The binder covered a target surface formed by a helix and the neighboring strands, where hydrophobic side chains lay among charged and polar ones. The target was a PAS domain-containing protein from Peribacillus, and the binder was a 63-residue minibinder with three helices. All structures and binding effects described here were computed, and none were measured.

Target sequence: MKFNKLSLDIFKGMIFTRKKREKDYLKKGFDVQKKVFNIVESSKDIIYCYESNPSSKFRYLSPSINTLLGQGVLEEAYNDPSSPFERIHPDDFELLNEKIYGGIDYTKPVIQRWRTIEGDFLWFEEYATPIYEKEQLVAVQGIIRNIDERVKFIQDIEYQMSHDPLTKSIIDSFSII

Starting binder: MSFKLIDFSEEELDILEDLIDRIESSSDKDEKSKIAIDLVNAYLYFAVKETGGNLEEVFAPFQ

The predicted pose of the binder on its target:
Amino acid sequence: MKFNKLSLDIFKGMIFTRKKREKDYLKKGFDVQKKVFNIVESSKDIIYCYESNPSSKFRYLSPSINTLLGQGVLEEAYNDPSSPFERIHPDDFELLNEKIYGGIDYTKPVIQRWRTIEGDFLWFEEYATPIYEKEQLVAVQGIIRNIDERVKFIQDIEYQMSHDPLTKSIIDSFSII
Amino acid sequence: MSFKLIDFSEEELDILEDLIDRIESSSDKDEKSKIAIDLVNAYLYFAVKETGGNLEEVFAPFQ
Repeated sequence: MKFNKLSLDIFKGMIFTRKKREKDYLKKGFDVQKKVFNIVESSKDIIYCYESNPSSKFRYLSPSINTLLGQGVLEEAYNDPSSPFERIHPDDFELLNEKIYGGIDYTKPVIQRWRTIEGDFLWFEEYATPIYEKEQLVAVQGIIRNIDERVKFIQDIEYQMSHDPLTKSIIDSFSII
Repeated sequence: MSFKLIDFSEEELDILEDLIDRIESSSDKDEKSKIAIDLVNAYLYFAVKETGGNLEEVFAPFQ
């Protein structure tokens, strides 16, 4: 039994249309992933994923960490899983441990200090999201923003409050913190 | 850079594209940063879901 030519041409046209939609869908997925990567890599914020189970390591850490903490910090972090606990301010060590192992309220930002290669500590605000596999915490991902200027501005105002009643009145007027 | 495609649903891709479009159309640097946070969080949430928590696959596009 032979297919008539018109029916075969219609059938081939239907196959090409379905294949074109599949190709467009795959291209859309590729384009989205490429754009997300470019946005992540160009961000001034530090974007990361730190795996804690089955092993401790960065799955991803954005290169902006070198700009904020100093050259070589990105490589150090990828090569040494313990490096976050070596760079954290000692008073923030337990908070870091709780963030990584599931002891914090992840719906609120975390404020921590991280040491630069010069030895100075800078203030950072972190938005962390736990990742679970079969109800077990396996990683934490987050977006870390440098807030050092904001913190130093507030600390300067608090110092002026102890020595200048007018400054205290201004702070009270803003209802900040 | 080599890409391994994550098989996002059409709805997931639409959400991600909307966030990207809002970033690209904004002229406000602070607004771009806030939307970029939402984009990264949504992307990673969807990627973890679609890979069944396979973090190597999730982050392969970033390697």

Each step made one or more changes to the parent, the best binder up to that point. Changed residues always belong to the binder.

## Step 1

Phe8Met and Leu13Lys were made together. Phe8, in the N-terminal loop, lay against target Gln33 and hydrogen-bonded through its backbone to target Tyr25; Leu13, in helix 1, covered target Tyr25, Lys28, Gly29 and Val32. Predicted binding was reduced. Both new residues retained contact only with Tyr25, suggesting a cost from lost packing at either position.

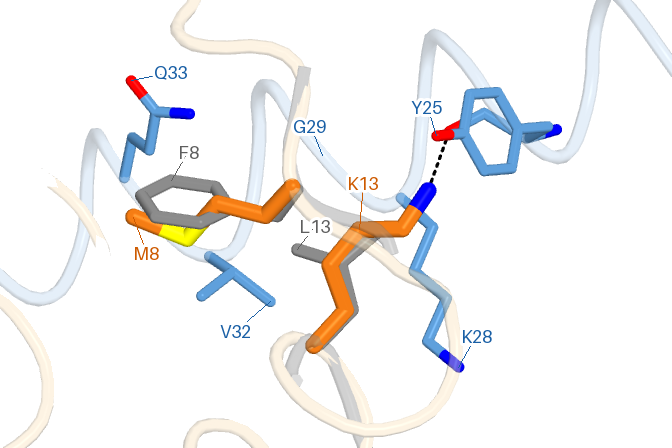
Phe8Met and Leu13Lys near target Tyr25, Lys28, Gly29, Val32 and Gln33, with old side chains gray, new ones orange and target residues blue. Each close-up shows one of several predicted models, with close polar atoms joined by dashes; a bond that most other predictions lack is treated as absent in the text.

## Step 2

Phe8Tyr added a hydroxyl to the ring resting on target Gln33. The variant ranked lower. Tyrosine still met Gln33 but lost the backbone hydrogen bond to target Tyr25, perhaps because accommodating the hydroxyl moved the loop.

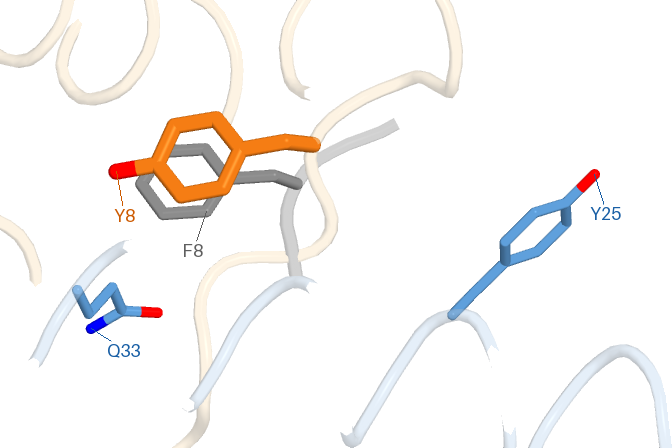
Phe8Tyr with target Tyr25 and Gln33.

## Step 3

Ser9Glu and Glu10Leu replaced residues grazing target Tyr25, while Asn41Phe, in helix 2, replaced one grazing target Thr129 and Gln141. Predicted binding was essentially unchanged. Phe41 packed against target Tyr127, Ala128 and Ile143, and the other two stayed peripheral, so the added contact brought no net gain.

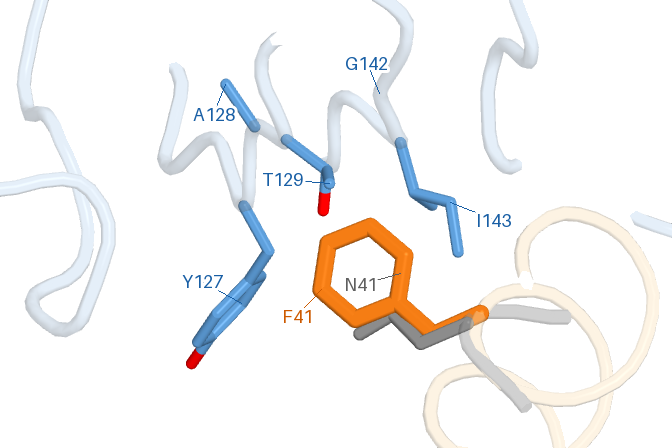
Asn41Phe with target Tyr127, Ala128, Thr129, Gly142 and Ile143.

## Step 4

Leu13Lys, at the patch between target Tyr25 and Val32, was paired with Gln63Leu at the C-terminus, where glutamine hydrogen-bonded to the backbone of target Arg59. The pair was computed to be unfavorable. Leu63 traded that bond for packing on target Tyr60 and Tyr78. Lys13 only brushed Tyr25, and binder Phe8 lost its backbone bond, so a loosened N-terminal region may have contributed.

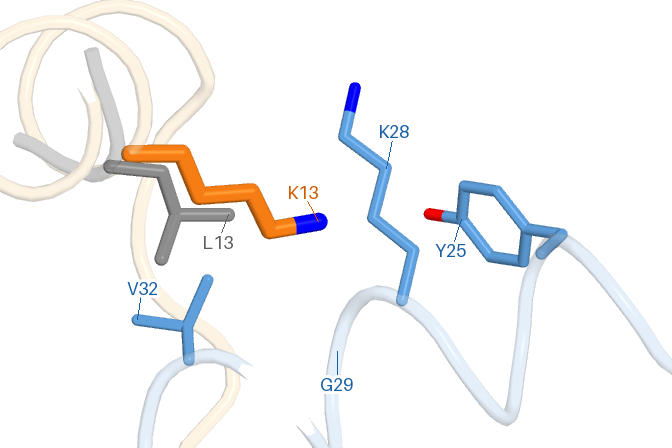
Leu13Lys with target Tyr25, Lys28, Gly29 and Val32.

## Step 5

This step combined Glu10Asp, Tyr43Phe and Glu56Pro. Tyr43, in helix 2, rested on target Gln33 and Val36, while Glu10 and helix 3's Glu56 lightly touched target Tyr25 and Arg59, respectively. The design ranked lower. Phe43 kept its partners, Asp10 hydrogen-bonded to Tyr25 and Pro56 met Arg59, but the binder shifted on the target. Proline may have strained its helix, although no change was isolated.

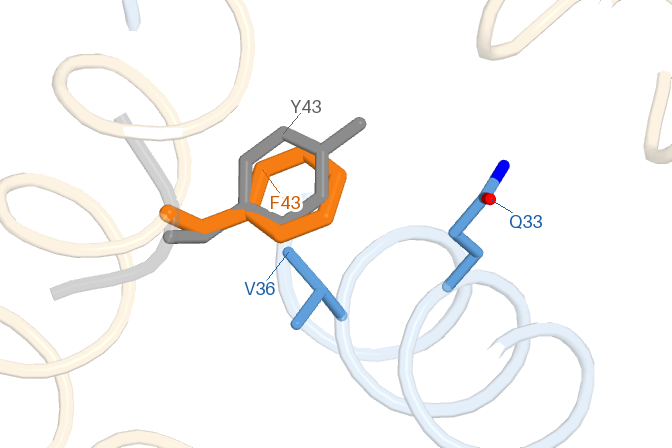
Tyr43Phe with target Gln33 and Val36.

## Step 6

Leu13Lys was tested alone, replacing the leucine spanning target Tyr25, Lys28, Gly29 and Val32. It reduced predicted binding. Lysine hydrogen-bonded to the Tyr25 backbone and touched Gly29 but left Lys28 and Val32. A positive charge probably suited this hydrophobic patch beside Lys28 poorly, which could also account for steps 1 and 4.

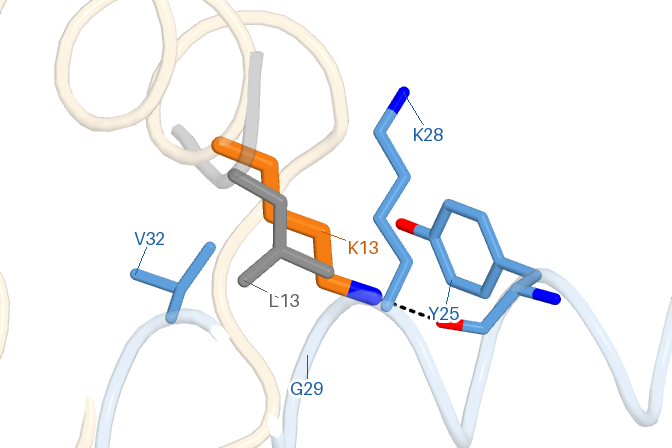
Leu13Lys alone, with target Tyr25, Lys28, Gly29 and Val32.

## Step 7

Gln63Lys altered the terminal residue bonded to the backbone of target Arg59. The ranking stayed about level. Lysine made a hydrogen bond to the same backbone, apparently filling the role of glutamine.

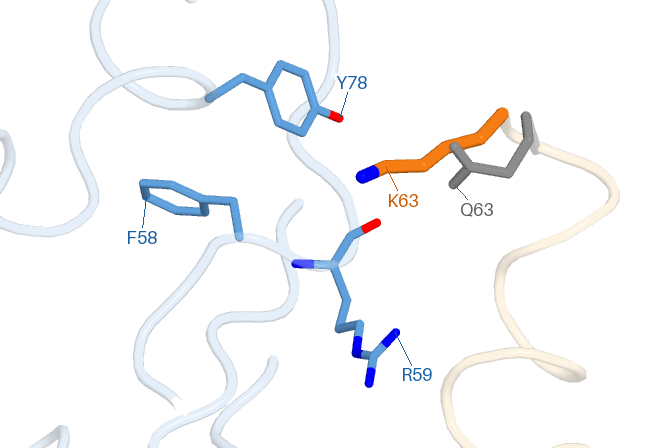
Gln63Lys with target Phe58, Arg59 and Tyr78.

## Step 8

Asp14Leu, Ile37Gln and Glu56Gln came next. Asp14 formed a salt bridge with target Lys28, Ile37 lay on target Ile143, and Glu56 skimmed target Arg59. Together the changes were computed to be unfavorable. Gln37 still met Ile143, and Gln56 gained a backbone bond to Arg59. However, Leu14 made no lasting contact, and binder Phe59 left target Cys49 and Arg59; either loss could have contributed.

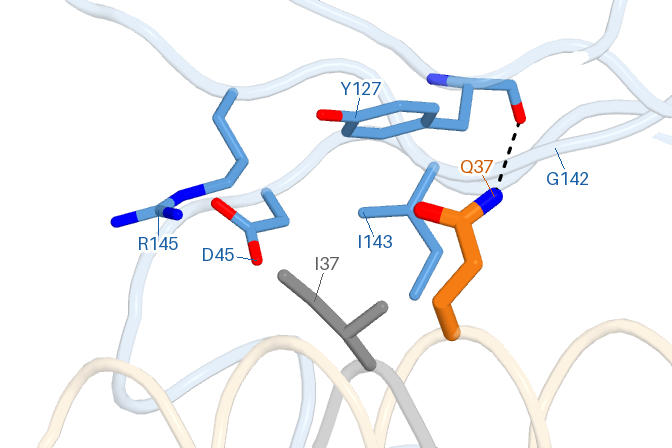
Ile37Gln with target Asp45, Tyr127, Gly142, Ile143 and Arg145.

## Step 9

Glu10Ala shortened a helix 1 side chain at the edge of target Tyr25. Predicted binding remained much the same. Alanine was equally peripheral, implying that the glutamate had contributed little.

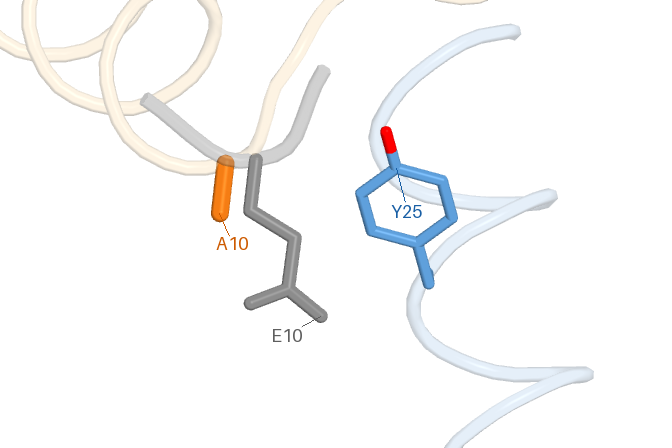
Glu10Ala with target Tyr25.

## Step 10

Met1Phe replaced the N-terminal contact with target Phe37, and Leu13Met replaced the leucine on the Tyr25 to Val32 patch. The variant ranked about even with the parent. Phe1 moved to target Phe30, and binder Asp14 lost its salt bridge. Met13 kept all of leucine's partners, consistent with a need for hydrophobic bulk there.

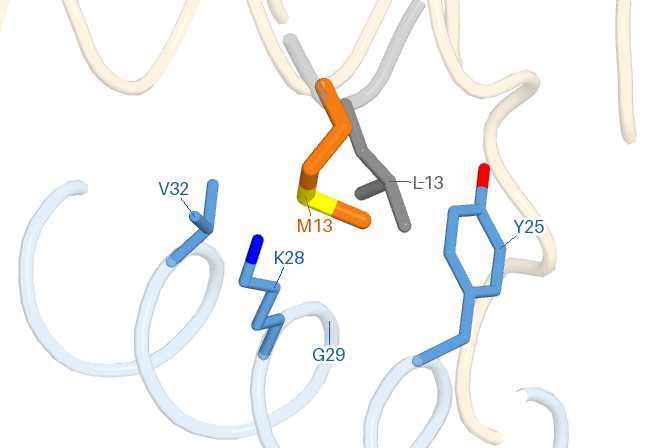
Leu13Met with target Tyr25, Lys28, Gly29 and Val32.

## Step 11

Leu5Asn changed a loop residue lying on target Phe30, and Ala36Leu enlarged a helix 2 residue that scarcely reached target Ile39. Predicted binding improved, and this design became the parent. Asn5 stayed on Phe30, while Leu36 lightly touched target Ile39, Ser43, Asp45, Ile47 and Ile143. Binder Asp30 gained a salt bridge to target Arg145, Ser33 a hydrogen bond to target Asp45, and Leu44 contact with target Ile131. Helix 2 may have seated better, but neither change was tested alone.

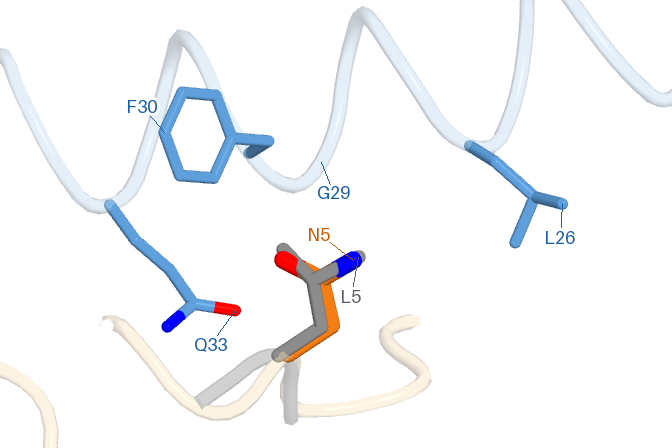
Leu5Asn with target Leu26, Gly29, Phe30 and Gln33.

## Step 12

Ile20Leu reshaped a helix 1 side chain that lay against target Lys35 and Ile39. The result ranked below the parent. Leucine kept Lys35 but exchanged Ile39 for target Val32 and Val36, and the bond from binder Ser33 to target Asp45 disappeared. Branching close to the backbone, as in isoleucine, may have fitted this site better.

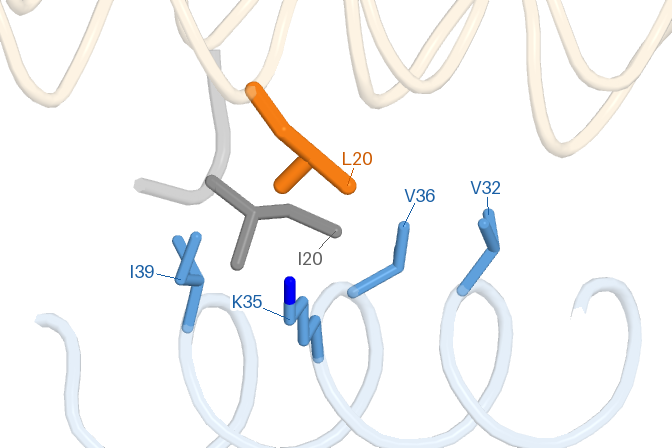
Ile20Leu with target Val32, Lys35, Val36 and Ile39.

## Step 13

Ser9Glu, Ile20Trp and Phe62Tyr were introduced together. The Ser9 backbone bonded to target Tyr25, Ile20 met target Lys35 and Ile39, and Phe62, in helix 3, sat among target Phe37, Val40 and Tyr60. Predicted binding was greatly reduced. The binder shifted, Glu9 lost contact, and Tyr62 moved to target Leu74, Glu75 and Tyr78. Trp20 kept its partners, but binder Leu13 and Glu17 left target Val32. Tryptophan's bulk or a hydroxyl in the hydrophobic Phe62 site could have caused the displacement.

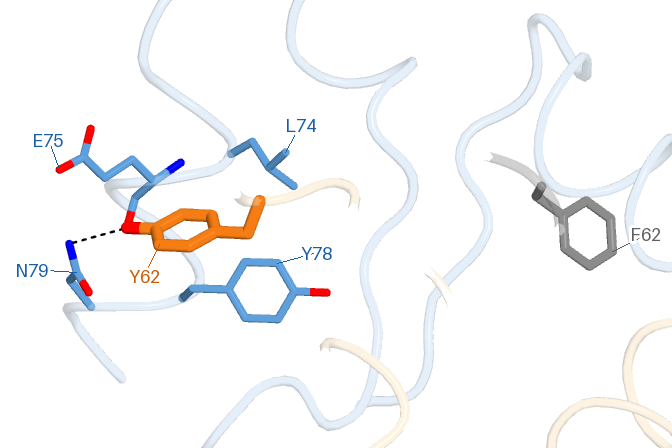
Phe62Tyr with target Leu74, Glu75, Tyr78 and Asn79, the old binder laid onto the new pose.

## Step 14

Ile37Arg placed a long, charged side chain where isoleucine touched target Tyr127 and Ile143. The change was computed to be favorable and was carried forward. Arginine kept the same partners, so the contacts did not clearly explain the gain. Its aliphatic stem may have preserved the packing while its charged tip suited the aromatic ring or the solvent.

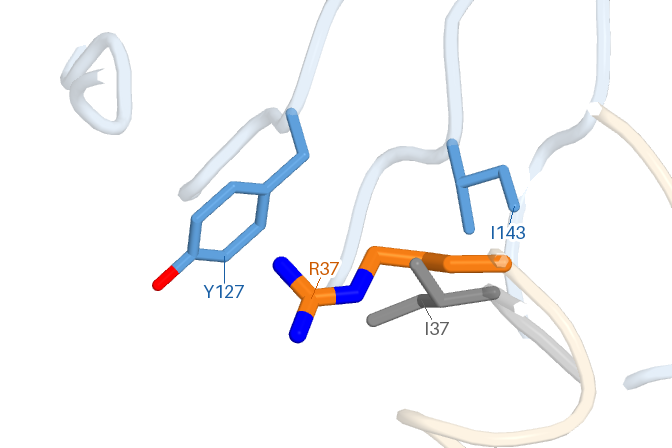
Ile37Arg with target Tyr127 and Ile143.

## Step 15

The changes were Ile6Val, Glu17Arg and Glu56Gln. Ile6 bonded through its backbone to target Gln33, Glu17 lay on target Val32 and formed a salt bridge with Lys28, and Glu56 grazed target Arg59. This design ranked far lower. Val6 kept its bond and Gln56 packed on Arg59, but both Arg17 and binder Asp14 lacked a bridge to Lys28. Charge reversal beside that lysine was the likeliest cause, though it was not isolated.

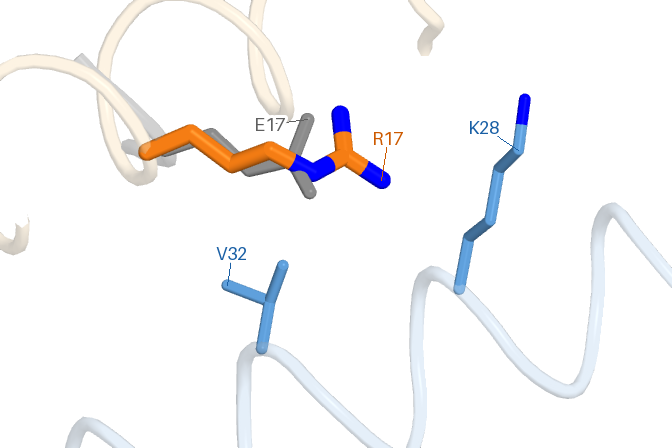
Glu17Arg with target Lys28 and Val32.

## Step 16

Tyr43Phe, now alone, removed the hydroxyl from a ring resting on target Val36. Predicted binding was reduced. Phenylalanine touched target Gln33 as well as Val36, but binder Val40 left target Gln141 and binder Phe62 left target Val40. The hydroxyl may have helped position its neighbors, although it had no identified hydrogen bond to the target.

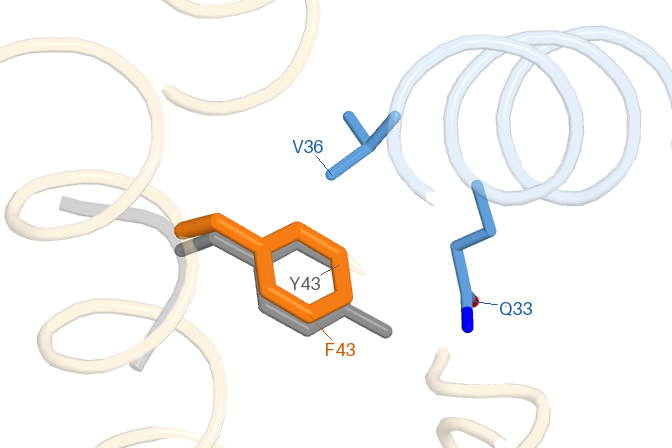
Tyr43Phe with target Gln33 and Val36.

## Step 17

Lys34Glu reversed a helix 2 charge that had no persistent target contact. Predicted binding was effectively unchanged. Glutamate also stayed clear of the target, which probably explained the tolerance.

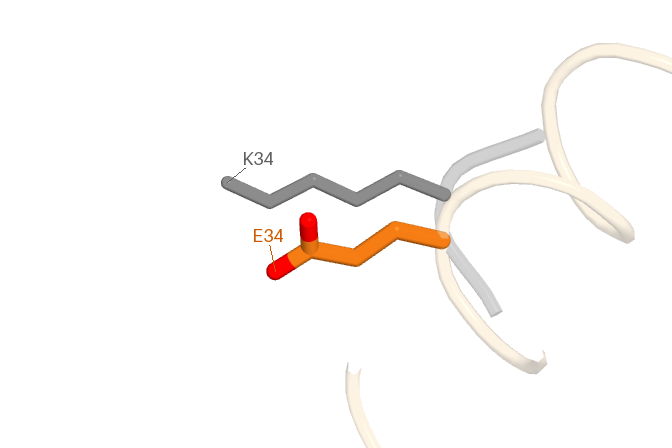
Lys34Glu, with no target residue near enough to draw.

## Step 18

Glu10Leu, Ile20Val and Val48Arg were combined. Glu10 now rested on target Tyr25, Ile20 met target Lys35, Val36 and Ile39, and Val48, in helix 2, had no stable target contact. The design ranked higher and became the parent. Leu10 and Val20 kept those partners, while Arg48 lay along target Ile131, hydrogen-bonded to the Tyr132 backbone and formed a salt bridge with Glu133. Binder Glu17 also gained a bridge to target Lys35. Arginine's reach offered a plausible explanation, but the credit could not be divided.

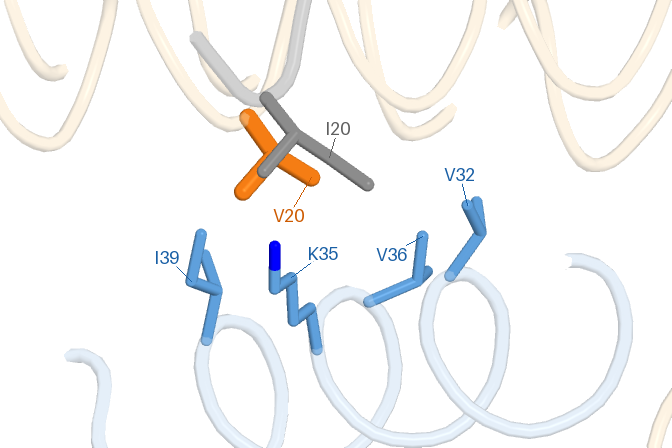
Ile20Val with target Val32, Lys35, Val36 and Ile39.

## Step 19

Leu13Met was joined by Leu55Ile and Gln63Lys. Leu13 covered target Lys28, Gly29 and Val32, Leu55 in helix 3 touched target Arg59 and Ile131, and Gln63 bonded to the Arg59 backbone. The combination was computed to be unfavorable. Met13 added target Tyr25, but Ile55 lost Ile131 and Lys63 lost the hydrogen bond. Because Met13 and Lys63 had appeared in neutral variants, Leu55Ile was a suspect, though the parent had since changed.

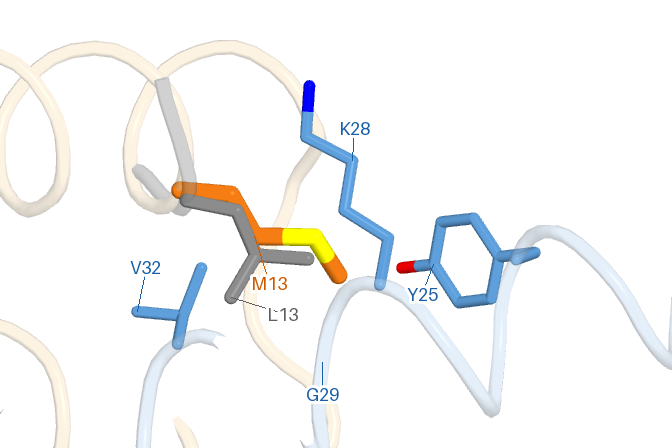
Leu13Met with target Tyr25, Lys28, Gly29 and Val32.

## The resulting design

The best design came from step 18 and carried Leu5Asn, Glu10Leu, Ile20Val, Ala36Leu, Ile37Arg and Val48Arg. It ranked far above the start, and its interface was predicted with confidence.

Final binder: MSFKNIDFSLEELDILEDLVDRIESSSDKDEKSKILRDLVNAYLYFARKETGGNLEEVFAPFQ

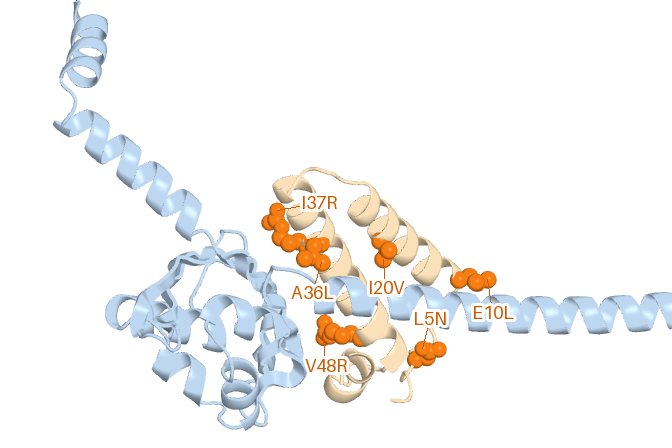
The final complex, with the target pale blue, the binder pale orange and side chains differing from the start as orange spheres.

Along the target helix, the predictions favored binder Phe8 against Gln33, a hydrophobic residue at position 13 over Gly29 and Val32, and a compact, beta-branched residue at position 20 beside Ile39. Acidic residues at binder positions 14 and 17 complemented target Lys28 and Lys35.

On the target strands, the favored design placed binder Val40 and Leu44 over Ile47, Ile131, Gln141 and Ile143, with Leu36, Ser33 and Asp30 near target Asp45 and Arg145. Binder Arg37 lay on target Tyr127, and Arg48 reached target Glu133. Binder Leu55, Phe59 and Phe62 covered the remaining surface around target Phe37, Val40, Cys49, Arg59 and Tyr60, while binder positions 10 and 34 tolerated different side chains.

The predictions disfavored Tyr8, Lys13, Leu20 and Phe43 in the binder, each tested alone. On the weaker evidence of combined changes, they also argued against removing the acids facing target Lys28, placing tryptophan at binder position 20, or adding a hydroxyl to binder Phe62.